The target is a glutaredoxin family protein from Bacillaceae.

Target sequence (possibly one domain of the protein): MNKPILFTKRGCVPCSSLKRFLLTETELDYEEIDVDKEPQALEEYDIMSVPTVIIGDKRVTGFSPHEVMQLINEAK

Starting nanobody, numbered sequentially along the chain: QVQLQESGGGLVQAGGSLRLSCAASGNTSSIKSMGWYRQAPGKEREFVAAIYRLGLLEYADSVKGRFTISRDNAKNTVYLQMNSLKPEDTAVYYCASISGLYWGQGTQVTVSS

Computed backbone of the complex, before any changes:
Amino acid sequence: MNKPILFTKRGCVPCSSLKRFLLTETELDYEEIDVDKEPQALEEYDIMSVPTVIIGDKRVTGFSPHEVMQLINEAK
Amino acid sequence: QVQLQESGGGLVQAGGSLRLSCAASGNTSSIKSMGWYRQAPGKEREFVAAIYRLGLLEYADSVKGRFTISRDNAKNTVYLQMNSLKPEDTAVYYCASISGLYWGQGTQVTVSS
Repeated sequence: MNKPILFTKRGCVPCSSLKRFLLTETELDYEEIDVDKEPQALEEYDIMSVPTVIIGDKRVTGFSPHEVMQLINEAK
Repeated sequence: QVQLQESGGGLVQAGGSLRLSCAASGNTSSIKSMGWYRQAPGKEREFVAAIYRLGLLEYADSVKGRFTISRDNAKNTVYLQMNSLKPEDTAVYYCASISGLYWGQGTQVTVSS
């Protein structure tokens, strides 16, 4: 499986909710990029909003646990 | 292995209510997160609601405020209370584990105008 990346920013309540979900439901080993600390990531990954989870060439934007689970289940 | 069995479907008039049940049997300790999906004829299966291991609830926008998912751990059963039903809610409703590994056979819900 390509290394999953979660894009977040400071003060983002849906980001905090998604991190809590990932910790409790998945044990996903992912990299977190705080776009406030690394603003170049917005252009590099074409990030339009946070939270965004990217695995390989697929992504989920927003707080959508069922879509994130589908993304994880489809990954290898 | 886990087996999932839906029940509670049927015919109801618009504005009415139904309660669906999903009973789990087998190695139920390996599943704690369950969801409901539905599929109308000629449409893709779509997400309806989920209840996660620590009690987080998730709903599709089209059912928020009308449907309520709940769980009785003693009975290994997940419920979907459907209120204020509309004809567009007509579909086969499936329960499934969130992993996608286990699916029930489906139960028909038909909402007449």

All structures and outcomes described here were computed, and none was tested experimentally.

The first trial, L54Y in the nanobody's CDR2, left predicted binding unchanged. Leu54 had rested against Thr24 in a target helix, and the tyrosine did the same, so the larger ring found no new partner. Elsewhere, the binder's Leu56 gained contact with target Phe63, while its Tyr52 and Ile98 lost hydrogen bonds to target His66 and Asn73, respectively. The starting design remained the incumbent, the best design so far and the basis for the next trial.

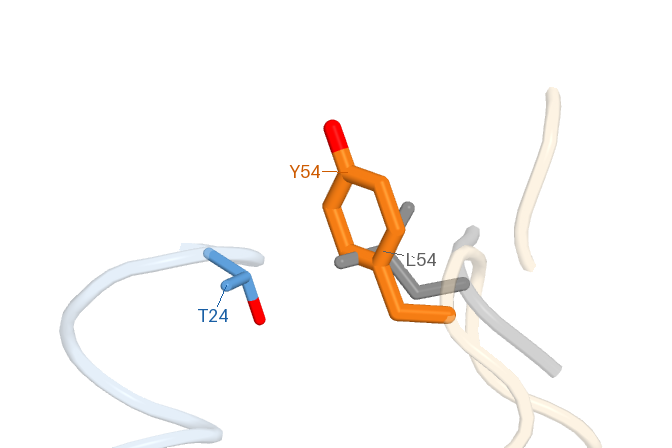
L54Y beside target Thr24, with the old side chain in gray, the new one in orange and target residues in blue. Here and below, any dashes link polar atoms that lie close in one sampled model; the description keeps to bonds found in a majority of the models.

L56P, also in CDR2, was predicted to weaken binding. Leu56 had only grazed the target's Phe21, Phe63 and Pro65, and the proline variant could not be placed on the target with confidence. Since the original contacts were so light, the cost may have come from proline's restricted backbone altering the loop. Leucine was retained.

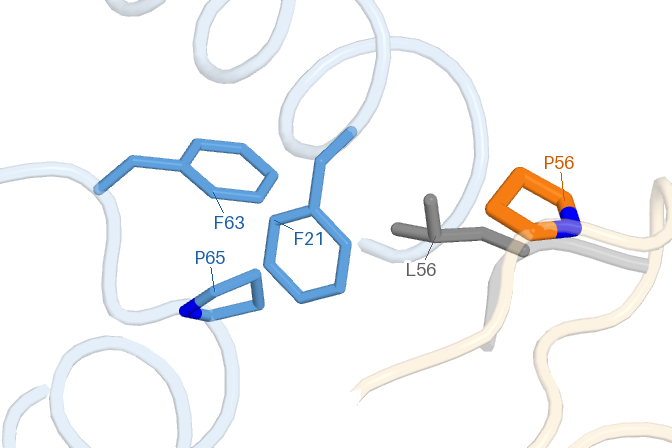
L56P shown with target Phe21, Phe63 and Pro65.

With Y52P in CDR2, predicted affinity decreased. Tyr52 had lain against the target's Phe21, Glu25 and Pro65 and formed a hydrogen bond to the backbone of its His66. No reliable binding arrangement emerged for the variant. Proline has neither the reach nor the aromatic face of tyrosine and probably could not cover the same patch, so the incumbent stood.

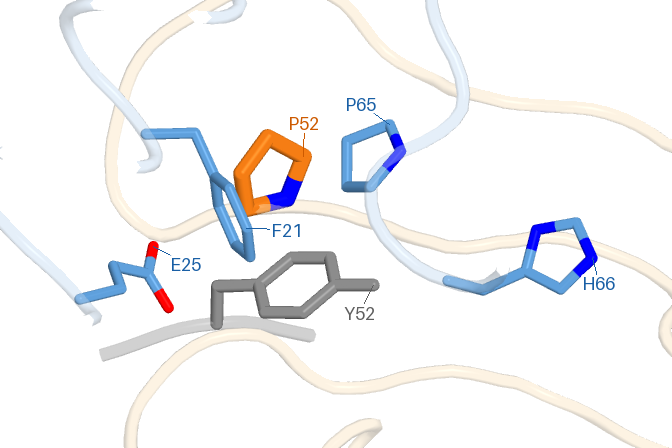
Y52P shown with target Phe21, Glu25, Pro65 and His66.

The next trial, Y52H, was predicted to be harmful and was discarded. Its placement on the target was also uncertain, leaving no new contacts to compare. Histidine keeps an aromatic ring but is smaller and more polar than tyrosine, which may make it a poorer partner for the nonpolar rings of target Phe21 and Pro65.

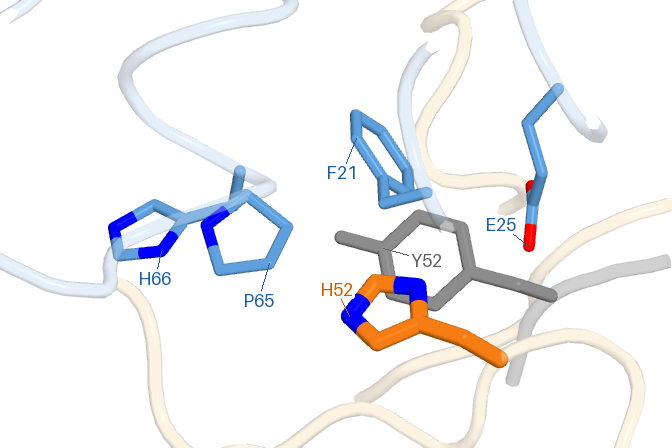
Y52H near Phe21, Glu25, Pro65 and His66 of the target.

E58F in CDR2 was predicted to weaken binding greatly. Glu58 had sat against the target's Pro65 and His66, making hydrogen bonds to both the backbone and the side chain of the histidine. The variant yielded no trustworthy model of the complex. A phenylalanine side chain is bulky, uncharged and unable to make those bonds, so it was probably a poor match for this polar site. Glu58 stayed.

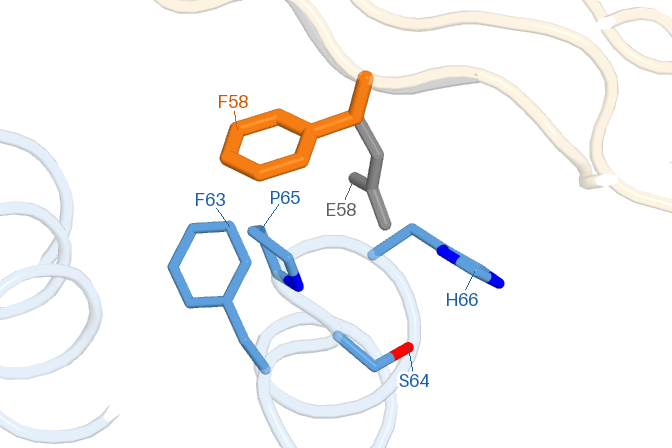
E58F laid onto the earlier design's pose, with target Phe63, Ser64, Pro65 and His66.

S33E, in CDR1, made no difference to predicted binding. Ser33 had been hydrogen-bonded to target Glu25, whereas the longer glutamate leaned against target Met69. The backbone hydrogen bond from the binder's Ile98 to target Asn73 also disappeared. The new contact may have offset these losses, or the lost bonds may have contributed little. The mutation was not carried forward.

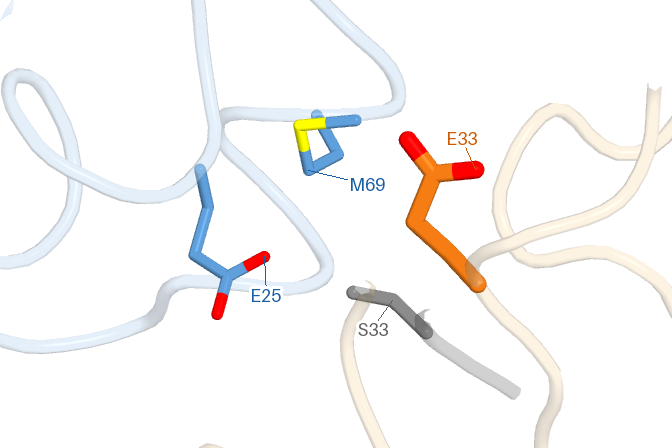
S33E shown with target Glu25 and Met69.

S33D was predicted to be harmless, and it too left the incumbent in place. The aspartate replaced the serine's hydrogen bond with a negative charge close to that of target Glu25, normally an unfavorable pairing. The binder's Ile98 gained contact with target His66 and again lost its backbone bond to Asn73. Taken together, the two acidic mutations suggested that the serine's bond to Glu25 was dispensable.

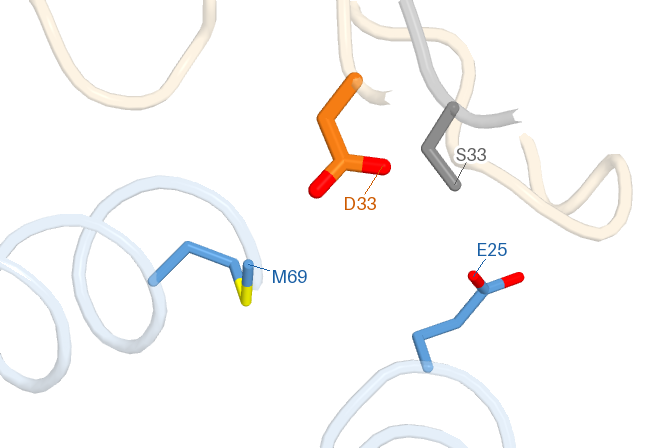
S33D near Glu25 and Met69 of the target.

After R53K in CDR2, predicted binding was unchanged. Arg53 had formed one hydrogen bond to the backbone of target Thr24 and another, through its own backbone, to target Glu25. Lysine preserved both and also lay along Glu25. Both side chains are long, positively charged hydrogen-bond donors, which probably made them interchangeable beside this acidic residue. The incumbent kept its arginine.

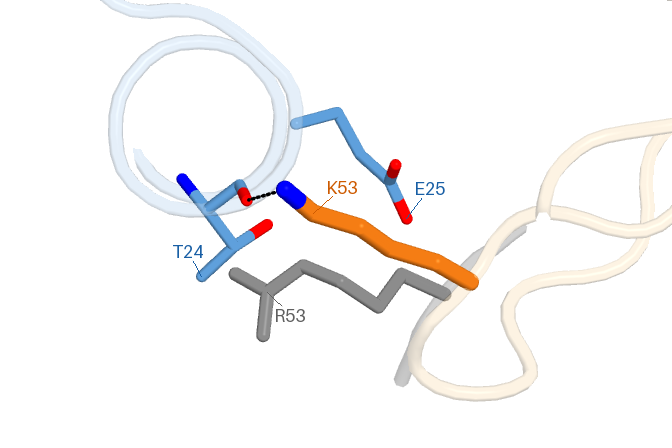
R53K shown with target Thr24 and Glu25.

The Y52W variant was predicted to bind more weakly. Tryptophan kept the tyrosine's contacts with target Phe21, Glu25 and Pro65 and extended to His66 and Met69, but it made no hydrogen bond to the His66 backbone. That loss alone was an unconvincing explanation, because L54Y had lost the same bond at no predicted cost. With both smaller and larger replacements faring worse, the site appeared to suit tyrosine's size and shape, and Tyr52 was retained.

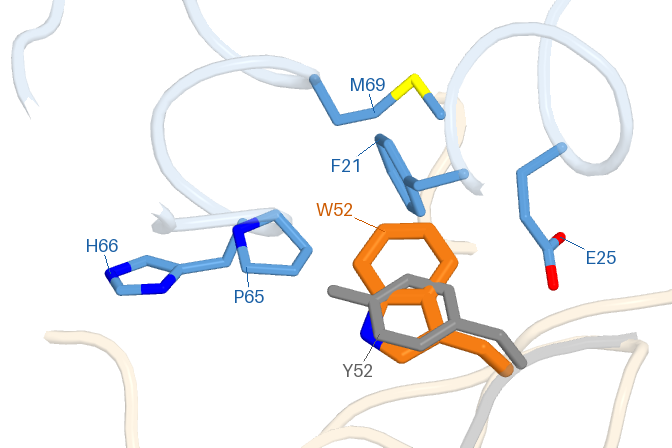
Y52W among target Phe21, Glu25, Pro65, His66 and Met69.

E58Q sharply reduced predicted binding and was set aside. No dependable arrangement of the complex was found, so the fate of the hydrogen bonds to target His66 could not be read. Glutamine is nearly the same size as glutamate and can still form hydrogen bonds, but it is neutral. This pointed to the carboxylate as the important feature, since it is a strong acceptor and could also attract the histidine if that ring were protonated.

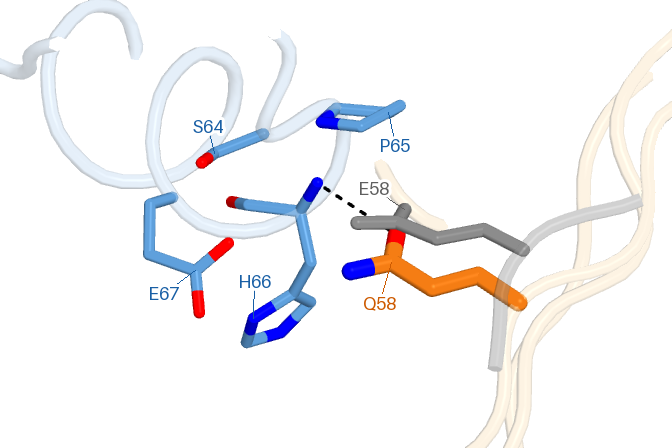
E58Q shown with target Ser64, Pro65, His66 and Glu67.

E58D was predicted to strengthen binding. Aspartate reproduced the glutamate's contacts, resting against target Pro65 and His66 and bonding to both the backbone and the side chain of His66. In addition, the binder's Leu56 settled against Pro65. The shorter side chain may have held the same charge with less flexibility while letting CDR2 sit more snugly. This variant became the incumbent.

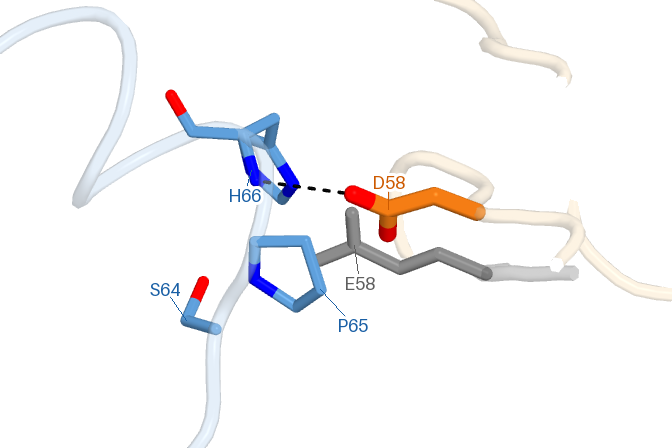
E58D shown with target Ser64, Pro65 and His66.

G100E, in CDR3 of the Asp58 design, had no appreciable effect on predicted affinity. Gly100 had been only marginally in contact with Asn73, in a target helix. The glutamate made fuller contact with that residue but added no hydrogen bond. Extra contact between these polar side chains was apparently worth little, and glycine was kept.

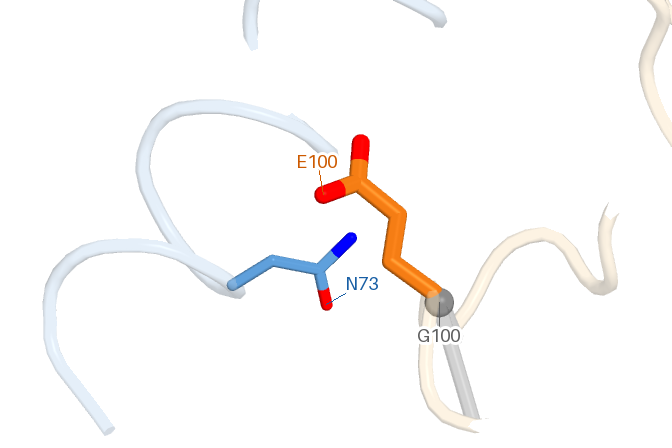
G100E beside target Asn73.

L56F was predicted to be very harmful. In the incumbent, Leu56 nestled against target Phe21 and Pro65, whereas phenylalanine gave up both and met the target's loop residue Phe63. Although both side chains are hydrophobic, the wide, rigid ring probably could not occupy the space that suited the branched leucine. As with proline earlier, the replacement was dropped.

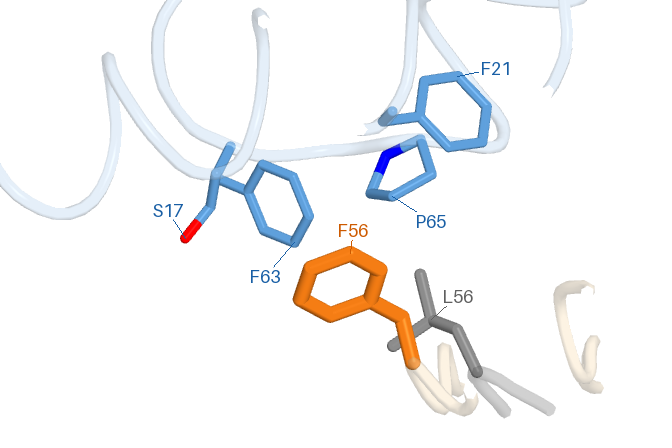
L56F among target Ser17, Phe21, Phe63 and Pro65.

With S99T in CDR3, predicted binding was improved. The backbone of Ser99 had formed a hydrogen bond to target Asn73, while threonine only brushed that residue, so the contacts did not explain the gain. Threonine's branched side chain restricts the backbone more than serine's and might have steadied the short CDR3, but this was conjecture. The new incumbent carried E58D+S99T.

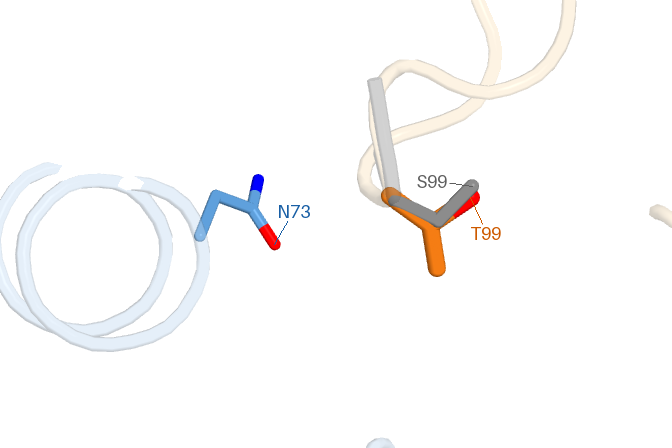
S99T beside target Asn73.

For D58Q, predicted affinity decreased steeply. The glutamine still lay against target Pro65 and His66 and bonded to the His66 backbone, but it exchanged the aspartate's bond to the histidine side chain for one to target Glu67. The binder's framework residue Tyr37 came into contact with His66, and its Arg53 lost the bond to the backbone of target Thr24. Glutamine had now fared badly in two backgrounds, supporting a preference for an acid here. Asp58 was kept.

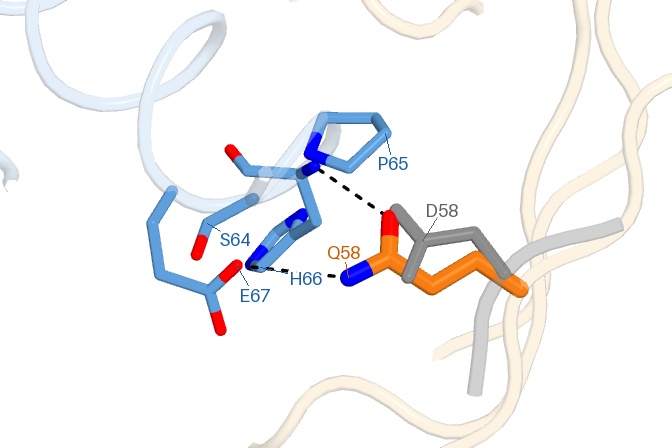
D58Q shown with target Ser64, Pro65, His66 and Glu67.

G100R was predicted to weaken binding, and the incumbent stood. Glycine had skimmed target Asn73, and the much longer arginine made only glancing contact with Gln70 and Asn73. These contacts offered no clear reason for the decline. Glutamate had been tolerated here, so the problem was presumably specific to arginine, perhaps its positive charge or greater bulk.

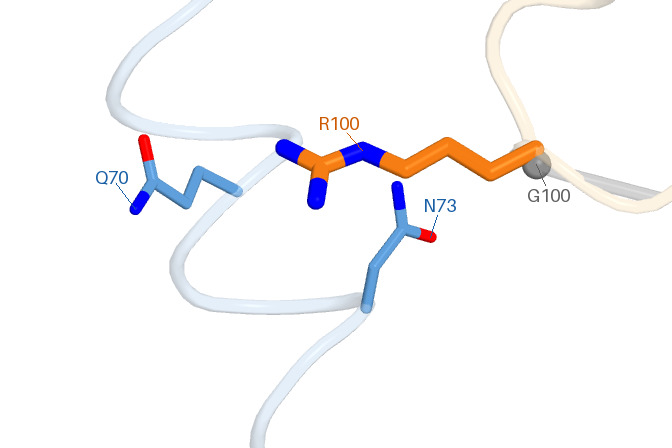
G100R near target Gln70 and Asn73.

The D58N variant was predicted to bind far more weakly and was not kept. Asparagine retained the contact with target Pro65 and the hydrogen bond to the His66 backbone, but it no longer rested against the histidine or bonded to its side chain. The binder's Leu56 gained contact with target Phe21, which evidently did not compensate. Because asparagine closely matches aspartate in size, this trial strengthened the inference that the negative charge and its pairing with His66 mattered.

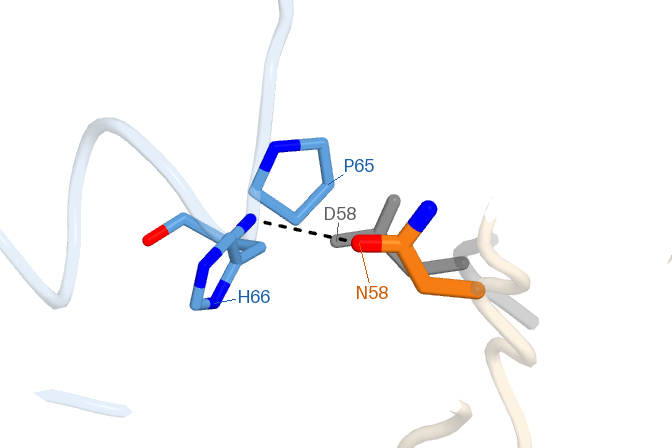
D58N shown with target Pro65 and His66.

The best design overall was E58D+S99T. It was predicted to bind much more tightly than the starting nanobody, although confidence in its modelled interface was only moderate.

Final sequence: QVQLQESGGGLVQAGGSLRLSCAASGNTSSIKSMGWYRQAPGKEREFVAAIYRLGLLDYADSVKGRFTISRDNAKNTVYLQMNSLKPEDTAVYYCASITGLYWGQGTQVTVSS

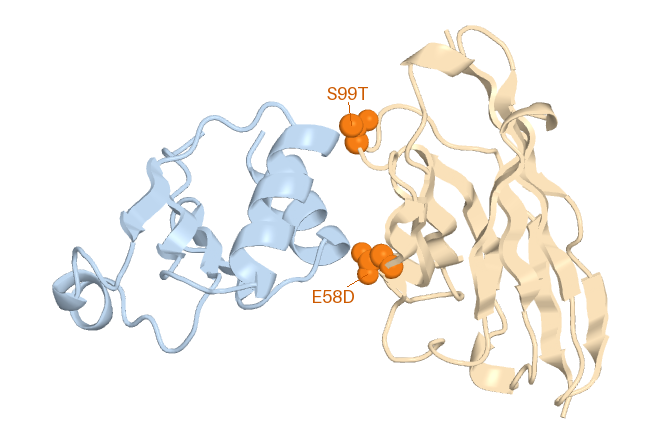
The whole final complex, with the target in pale blue, the binder in pale orange and the side chains that differ from the start as orange spheres.

Against this target, the predictions favored above all an acidic side chain at binder position 58, resting against target Pro65 and hydrogen-bonded to both the backbone and the side chain of His66. Aspartate did better than glutamate, while glutamine, asparagine and phenylalanine all carried large predicted penalties. The binder's framework residue Phe47 also lay against His66 but was never varied.

The neighboring nonpolar patch appeared to select for shape as well as hydrophobicity. The predictions favored tyrosine at binder position 52, covering target Phe21, Glu25 and Pro65, over proline, histidine or tryptophan. At position 56 they favored leucine, which lay against target Phe63 and Pro65 in the final model, over proline and especially phenylalanine.

The binder residues around target Thr24 and Glu25 were more permissive. Position 53 accepted either arginine or lysine, position 54 leucine or tyrosine, and position 33 serine or either acid. In CDR3, the untested Ile98 contacted target Glu25 and Met69 and made a backbone hydrogen bond to Asn73. Beside it, the predictions favored threonine over serine at position 99, and glycine or glutamate over arginine at position 100. Added bulk never improved predicted binding when it came as a larger aromatic ring or a long charged side chain, so the predictions favored keeping the fit of Tyr52 and Leu56 and avoiding any loss of the carboxylate facing target His66.